# Replacements in a minibinder against a GST N-terminal domain-containing protein

The target is a GST N-terminal domain-containing protein from Alphaproteobacteria.

Target sequence: MTETPFAPVLFLKAGCPFCMKVRLFLLEAGQLDGVVLREFAPGTEEETEIRGLLGPVVETVTFPAAELTPGSFTTESDAIVAHFAARAGVEPAALPTYQSYLNGVFKNLGALYRENMDLKKRLPPA

Starting binder: GMSLAEQAREHRRMIRLMRRERRRLLRRLAGLPEQEDDEDDEDAITDEEFDVLMENLFGDEMNR

Structure prediction before any mutation:
């Protein structure tokens, strides 16, 4: 059987903190060179193309998304990280740069977003 | 796309914008007058632009 190695495909939305989480993990775990990156900016033709590709194969199109094995598509950033962590034999908790992002900027962004959404719900409708 | 360094700078800017929005929301809840933003801030953004930015960057995963 002729060998045609599969490379996982990672679909990333530019500027998205959850996409940055996966990208940073892959870099620090030495896994980034082994994936094909399809990155898009919101509002572009590339976004439309990628959402069209994913729509038939995932229940809800969210980013990051990944084809981790041939024909098998996964969303949820933690699930994607877990897949590559298992493949690399790496503990995500042991990666200092990744953990610094999670506990710093990423945590701050998430907390602020949730708090702002909660505050908006308490205000009268415009 | 954006380099990792560029994304880090954009995330720090987003934190500043979100803190500004939090202050505005807290003042509105308290019934206080709206404060004007610093006009010489290069981070100046309209409310509509801010809402689009938040939806584009968080709406997919934070809403599911």
């Amino acid at each position: 059987m002729t060998e045609t190695p599969f490379a996982p495909v990672l679909f990333l939305k530019a500027g998205c903190p959850f996409c940055m989480k996966v990208r940073l993990f892959l870099l620090e775990a030495g896994q980034l060179d082994g994936v094909v990156l399809r990155e898009f900016a919101p509002g572009t033709e590339e976004e439309t193309e990628i959402r069209g590709l994913l729509g038939p194969v995932v229940e809800t199109v969210t980013f990051p998304a990944a084809e981790l094995t041939p024909g098998s598509f996964t969303t949820e950033s933690d699930a994607i990280v877990a897949h590559f962590a298992a493949r690399a034999g790496v503990e995500p908790a042991a990666l200092p740069t990744y953990q610094s992002y999670l506990n710093g900027v990423f945590k701050n962004l998430g907390a602020l977003y949730r708090e702002n959404m909660d505050l908006k719900k308490r205000l009268p409708p415009a | 796309g954006m380099s990792l360094a560029e994304q880090a700078r954009e995330h720090r800017r987003m934190i500043r914008l979100m803190r500004r929005e939090r202050r505005r929301l807290l003042r509105r809840l308290a019934g206080l007058p709206e404060q004007e933003d610093d006009e010489d801030d290069e981070d100046a953004i309209t409310d509509e632009e801010f809402d689009v930015l938040m939806e584009n960057l968080f709406g997919d995963e934070m809403n599911r």

All structures and binding outcomes here are computed predictions, and none comes from a measurement.

## Helix 1 and the edges of the interface

R22K leaves predicted binding about the same as in the starting design, which remains the baseline. In helix 1, the binder's R22 forms a salt bridge with target E115 and lies against target L112. Lysine keeps the salt bridge and gives up the packing, which suggests that the packing adds little.

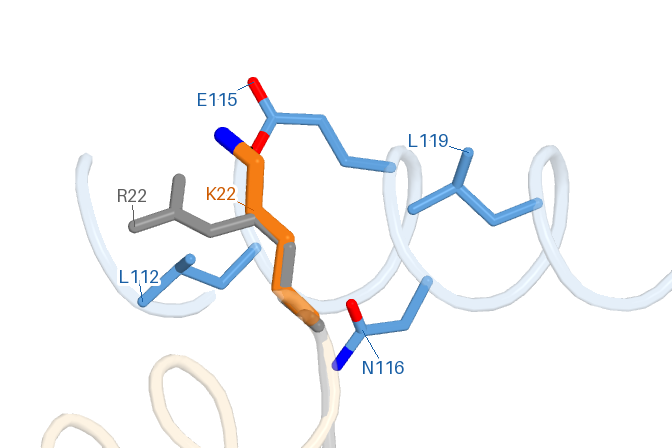
R22K beside target L112, E115, N116 and L119, with the old side chain gray, the new one orange and target residues blue. Only one of the repeated predictions is pictured each time, with dashes for its possible hydrogen bonds; a bond that most other predictions lack is treated as absent in the text.

Compared with the baseline, the binder carrying H11M/E55D/N56I shows a predicted loss of affinity and is set aside. M11 occupies the histidine's patch on target P17, M20, Y101, V105 and L109, but lacks its hydrogen bond to the target G15 backbone. In helix 2, position 55 has no lasting contact either way, and I56 keeps the asparagine's contacts. Binder M2 loses its backbone hydrogen bond to target R23. The responsible replacement cannot be singled out.

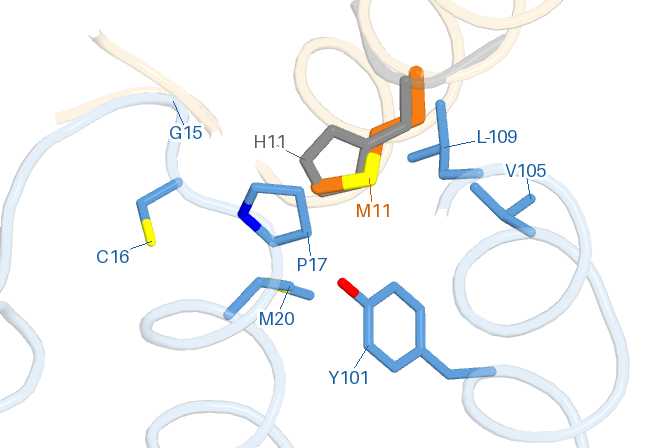
H11M among target G15, P17, M20, Y101, V105 and L109.

Next to the baseline, the L4W variant is predicted to bind about equally well. Near the start of helix 1, tryptophan covers target M20 and R23 as leucine does, and also reaches L24 and L27. Binder H11, however, loses its hydrogen bond to target G15. The wider hydrophobic contact brings no net benefit, and L4 stays.

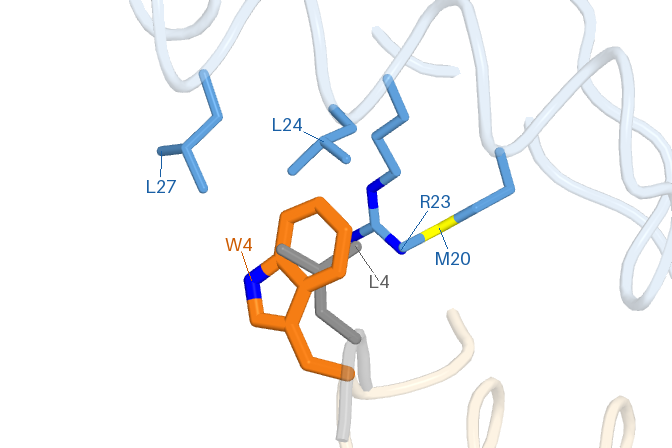
L4W with target M20, R23, L24 and L27.

For N56L, the prediction is a regression from the baseline. Binder N56 rests against target P42 and hydrogen-bonds through its backbone to target K13, whereas leucine only grazes K13. The bond from binder M2 to target R23 also disappears again. Both designs with a hydrophobic residue at 56 fare worse, so this site may prefer a polar one. N56 stays.

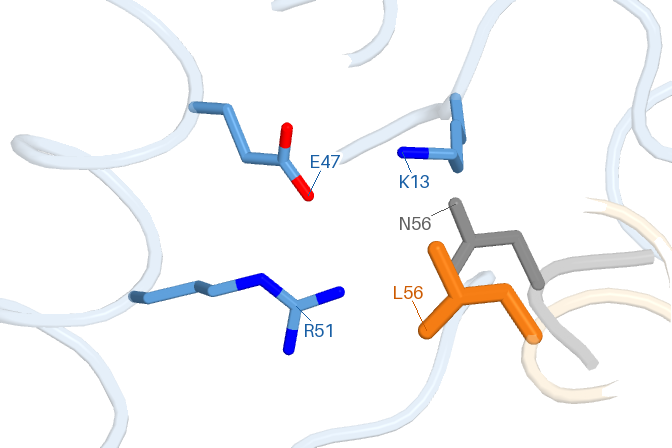
N56L near target K13, E47 and R51, with the old binder laid onto the new pose.

With F50L, the modelled association with the target seems to improve, and this design becomes the baseline. Neither residue at this helix 2 position touches the target steadily, so the effect is probably indirect, perhaps through how the helices settle. Binder E21 gains a hydrogen bond to target N116 and a salt bridge with K120. Binder H11 trades packing against target Y101 for a hydrogen bond, while binder Q7 and N56 come away from target M20 and P42, respectively.

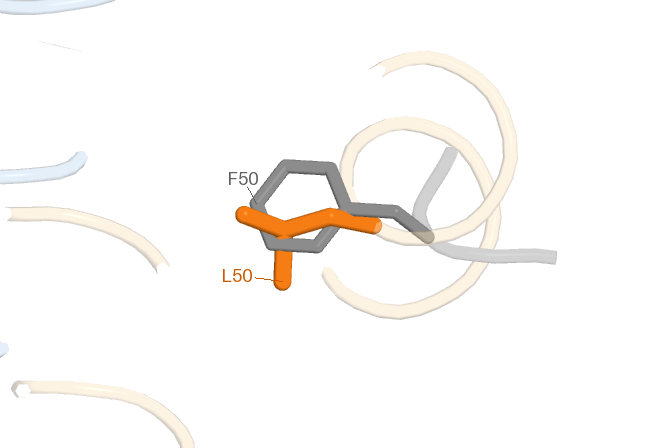
F50L, with no target residue close enough to be drawn.

## Both helices around target P17 and L109

Computed for H11N/M18L/L57N: tighter binding to the target, so all three enter the baseline. The smaller N11 keeps only target V105 and L109, giving up the histidine's hydrogen bonds. L18 still meets target L112 and N116 but leaves Y113. In helix 2, N57 shifts from target K13 and G15 onto C16 and P17, placing an amide beside that loop. Binder M2 and M14 gain contact with target G15 and P17, respectively. The gain belongs to the set as a whole.

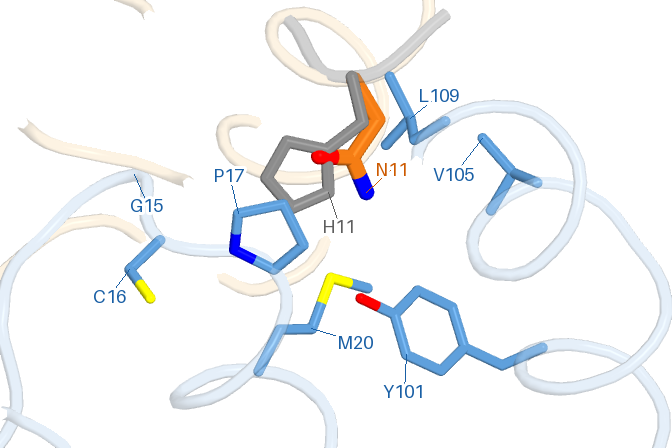
H11N among target G15, P17, M20, Y101, V105 and L109.

N11H/R12L/F58M makes no real difference to predicted binding and is not carried forward. H11 recovers its hydrogen bonds to target G15 and Y101. L12 merely brushes target V105, where arginine has no lasting contact, and M58 covers target P17, L109 and Y113 just as phenylalanine does. The histidine's extra contacts appear dispensable, although the other replacements could mask a benefit.

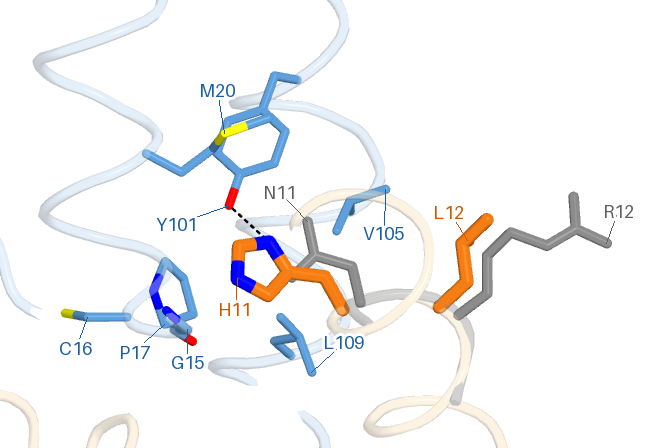
N11H and R12L near target G15, P17, M20, Y101, V105 and L109.

Relative to the baseline, the binder carrying I15E shows essentially no change in predicted affinity. Binder I15 sits against target L109 and L112, while glutamate only skims these and the nearby V105 and N108. Binder R64 also loses a salt bridge with target E76. Hydrophobic packing at 15 seems unnecessary, but the baseline is unchanged.

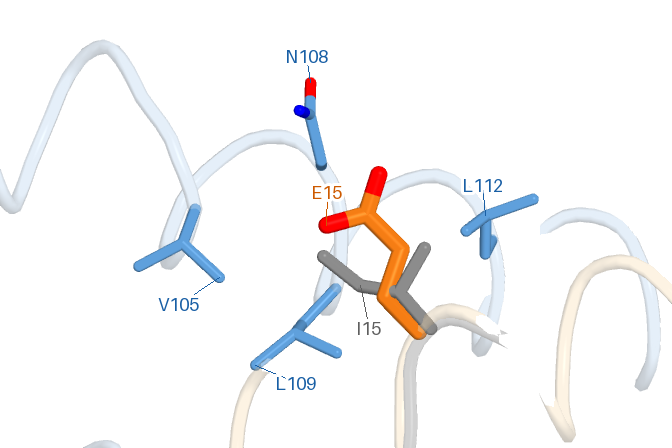
I15E facing target V105, N108, L109 and L112.

The N57I variant is predicted to bind far worse than the baseline and is dropped. Isoleucine keeps target P17 but loses C16, and the disturbance runs along helix 2. Binder F58 moves from target P17 to F18, and binder D60 and E61 lose their hydrogen bonds to the target F63 backbone and S77, respectively. A nonpolar side chain branched close to the backbone probably fits this loop poorly and unsettles its neighbours.

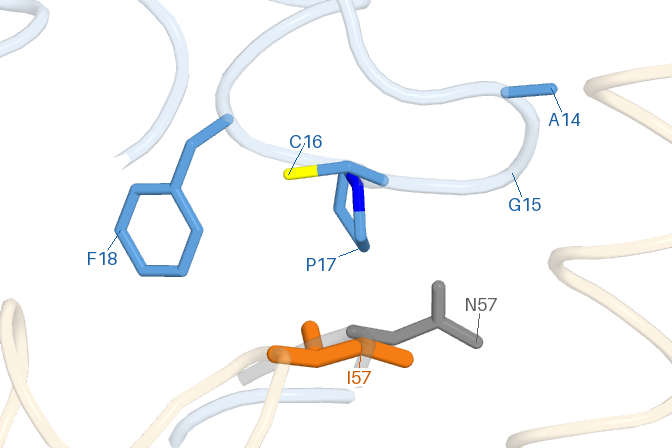
N57I beside target A14, G15, C16, P17 and F18.

For I15E/R22K/F58M, the prediction is an improvement, and the design becomes the new baseline. E15 now hydrogen-bonds to target N108, K22 keeps the salt bridge with target E115, and the flexible M58 adds target F18 to P17, L109 and Y113. Binder E55 gains a hydrogen bond to target Y113, and binder N57 gains one to the target G15 backbone. Each replacement has already appeared in a design that made no difference, so the benefit may depend on combining them.

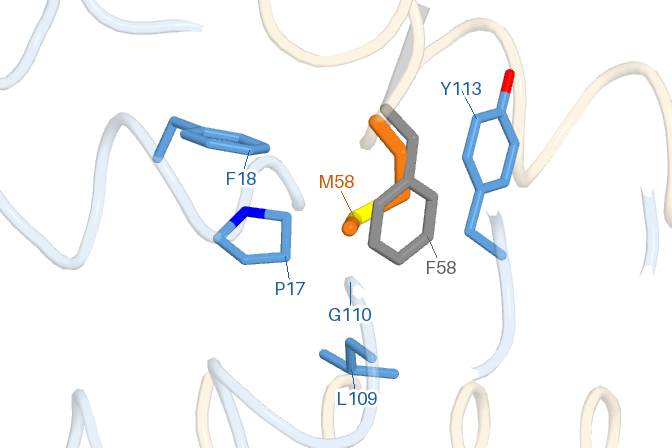
F58M among target P17, F18, L109, G110 and Y113.

## Helix 2 beside target Y113

With E55R, the modelled association seems to hold. The hydrogen bond from binder E55 to target Y113 gives way to a glancing touch by arginine. Tolerance of a reversed charge suggests that neither the bond nor the charge matters much here. The baseline keeps E55.

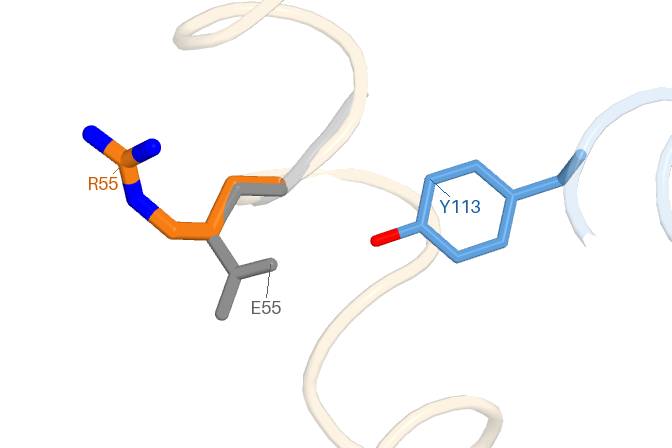
E55R next to target Y113.

Computed for M62W: weaker binding to the target, so M62 stays. The methionine lies among target F18, G110, Y113 and R114. Tryptophan reaches target F106 but leaves R114, while binder E55 loses its bond to target Y113 and binder N57 loses touch with target C16. The rigid ring may be too bulky to fit without shifting helix 2.

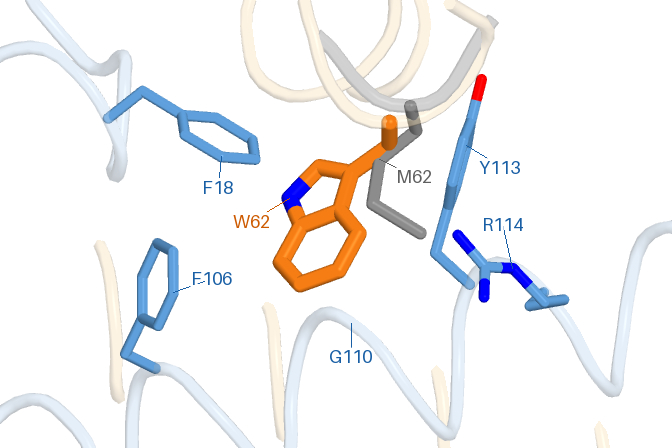
M62W among target F18, F106, G110, Y113 and R114.

## Polar contacts along both helices

Q7W/K22Y/D60A makes predicted binding far worse and is discarded. In the baseline, binder Q7 hydrogen-bonds to the target G15 backbone, K22 pairs with target E115, and D60 pairs with target K13 while bonding to the target F63 backbone. The variant cannot be placed on the target with confidence, so its contacts are unknown. Removing both charges and adding bulk at 7 are plausible causes that this design cannot separate.

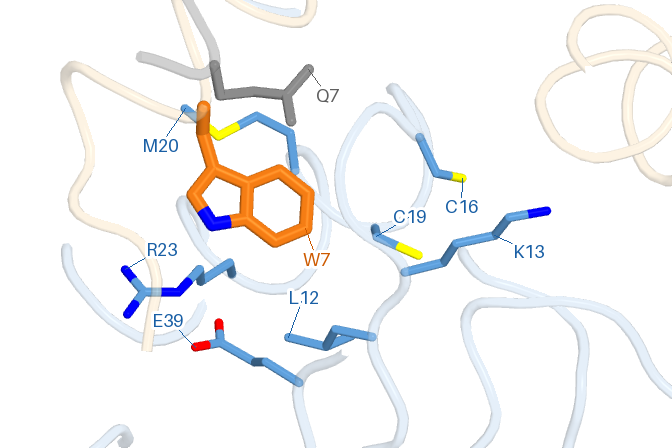
Q7W with target L12, K13, C16, C19, M20, R23 and E39.

Against the baseline, the binder carrying N11F/M14L/E61Y shows a large loss of predicted affinity and is not kept. F11 spreads over target G15, C16, P17, M20, Y101 and L109, while L14 loses target P17. Y61 abandons the glutamate's hydrogen bonds to target S77 and turns toward G110 and Y113. Binder M2 and L4 both lose contact with target R23. The added aromatic contact apparently does not make up for what is lost, though no single replacement can be blamed.

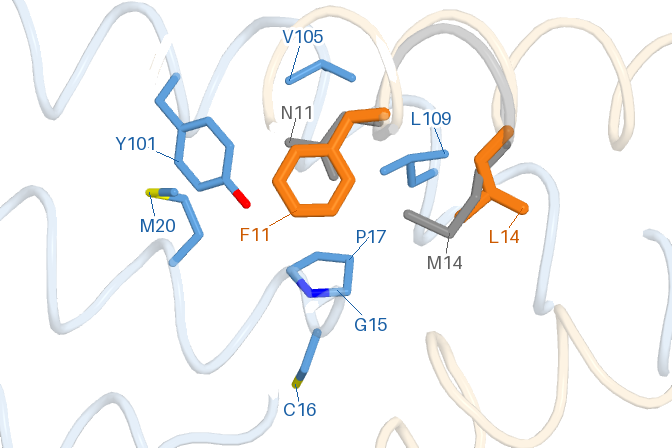
N11F and M14L near target G15, P17, M20, Y101, V105 and L109.

Next to the baseline, the L18G/D60N/E61N variant is expected to bind far worse, and it is set aside. No reliable bound arrangement emerges. Glycine removes the side chain that covers target L112 and Y113, and it tends to destabilize helices. The asparagines remove the negative charges that face target K13 and S77. Any of these could contribute.

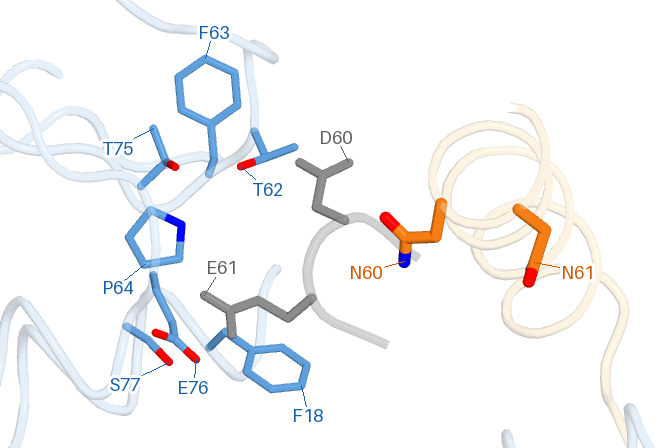
E61N and D60N near target F18, T62, F63, E76 and S77, with the variant laid onto the earlier design's pose.

For N11D/E15Y/E21P, the prediction is a large regression, and the baseline stands. The binder's placement is again uncertain, so any explanation rests on chemistry. D11 would put a charge against hydrophobic target V105 and L109, and Y15 replaces the partner of target N108. P21 removes the side chain that engages target N116 and K120, and probably kinks helix 1.

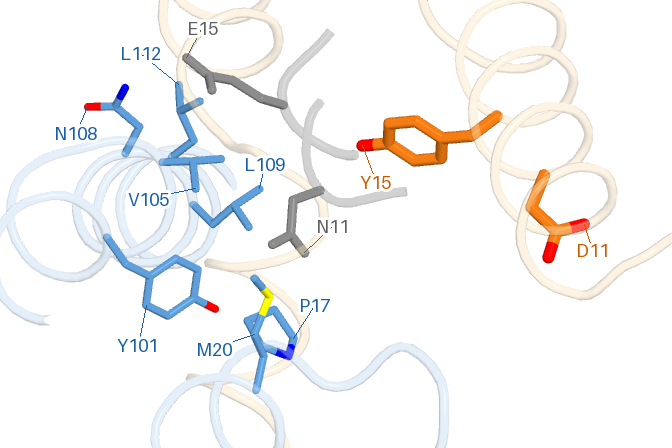
N11D and E15Y near target P17, V105, N108, L109 and L112, with the variant laid onto the earlier design's pose.

With E15Y/A44D/N57L, the modelled association seems to deteriorate, and the design is dropped. Y15 exchanges the hydrogen bond to target N108 for packing against L109 and L112. Binder position 44, in a loop, has no steady contact before or after. L57 still touches target G15 but loses the hydrogen bond to its backbone and the contact with C16. This agrees with a preference for asparagine at 57, without isolating it.

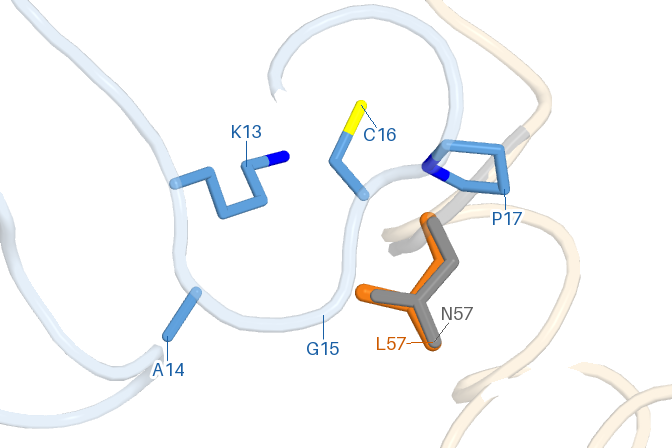
N57L beside target K13, A14, G15, C16 and P17.

Computed for E61H: weaker binding to the target, so E61 stays. Histidine remains against target F18 and finds a hydrogen bond to the target F63 backbone, but loses the bonds to the side chain and backbone of target S77. Binder M2 and N57 also slip off target G15 and C16, respectively. A carboxylate can accept hydrogen bonds from a hydroxyl and a backbone amide at once, which probably makes glutamate the better fit.

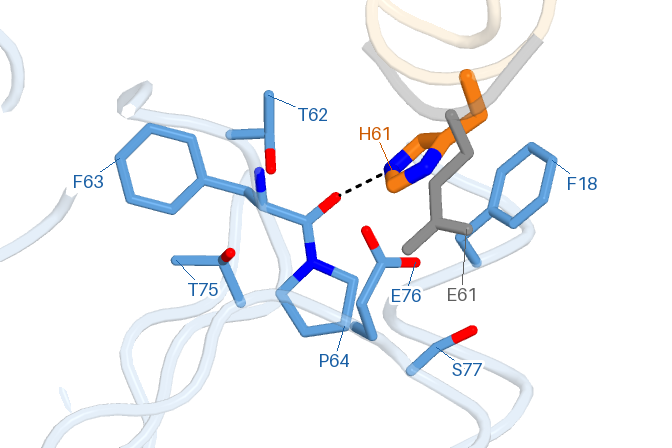
E61H among target F18, T62, F63, P64, T75, E76 and S77.

## The interface as a whole

The best design carries H11N/I15E/M18L/R22K/F50L/L57N/F58M. It is predicted to bind far better than the starting binder, and its interface is modelled with confidence.

Final binder: GMSLAEQARENRRMERLLRREKRRLLRRLAGLPEQEDDEDDEDAITDEELDVLMENNMGDEMNR

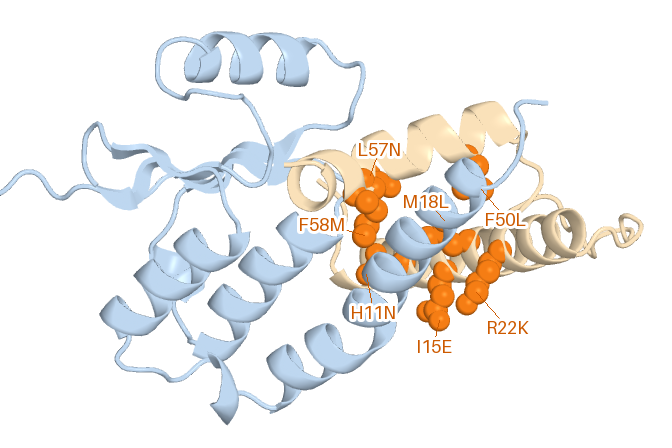
The whole final complex, with the target pale blue, the binder pale orange and the side chains that differ from the start as orange spheres.

The predictions favor a hydrophobic centre of moderately sized side chains. Binder M14, L18, M54, M58 and M62 cover the surface around target P17, F18, L109, L112 and Y113. Binder L25, L26 and L29 extend the contact toward target L119 and L123, though they are untested. Leucine is favored over phenylalanine at binder position 50, despite making no steady contact.

Around that centre, the predictions favor specific polar partners. Single replacements support asparagine at 57 beside target G15 and C16, glutamate at 61 facing target S77, and asparagine at 56 near target K13. Binder Q7, the small neutral N11, and the acidic E21 and D60, which pair with target K120 and K13, also look worth keeping, but are replaced only in combinations. Position 22 accepts either lysine or arginine opposite target E115, and positions 4, 15 and 55 tolerate the single replacements tried.

The predictions argue against branched hydrophobic residues at binder positions 56 and 57, tryptophan at 62, and giving up glutamate at 61. Less directly, they argue against glycine or proline within helix 1, phenylalanine or aspartate at 11, and removing the charge at 60.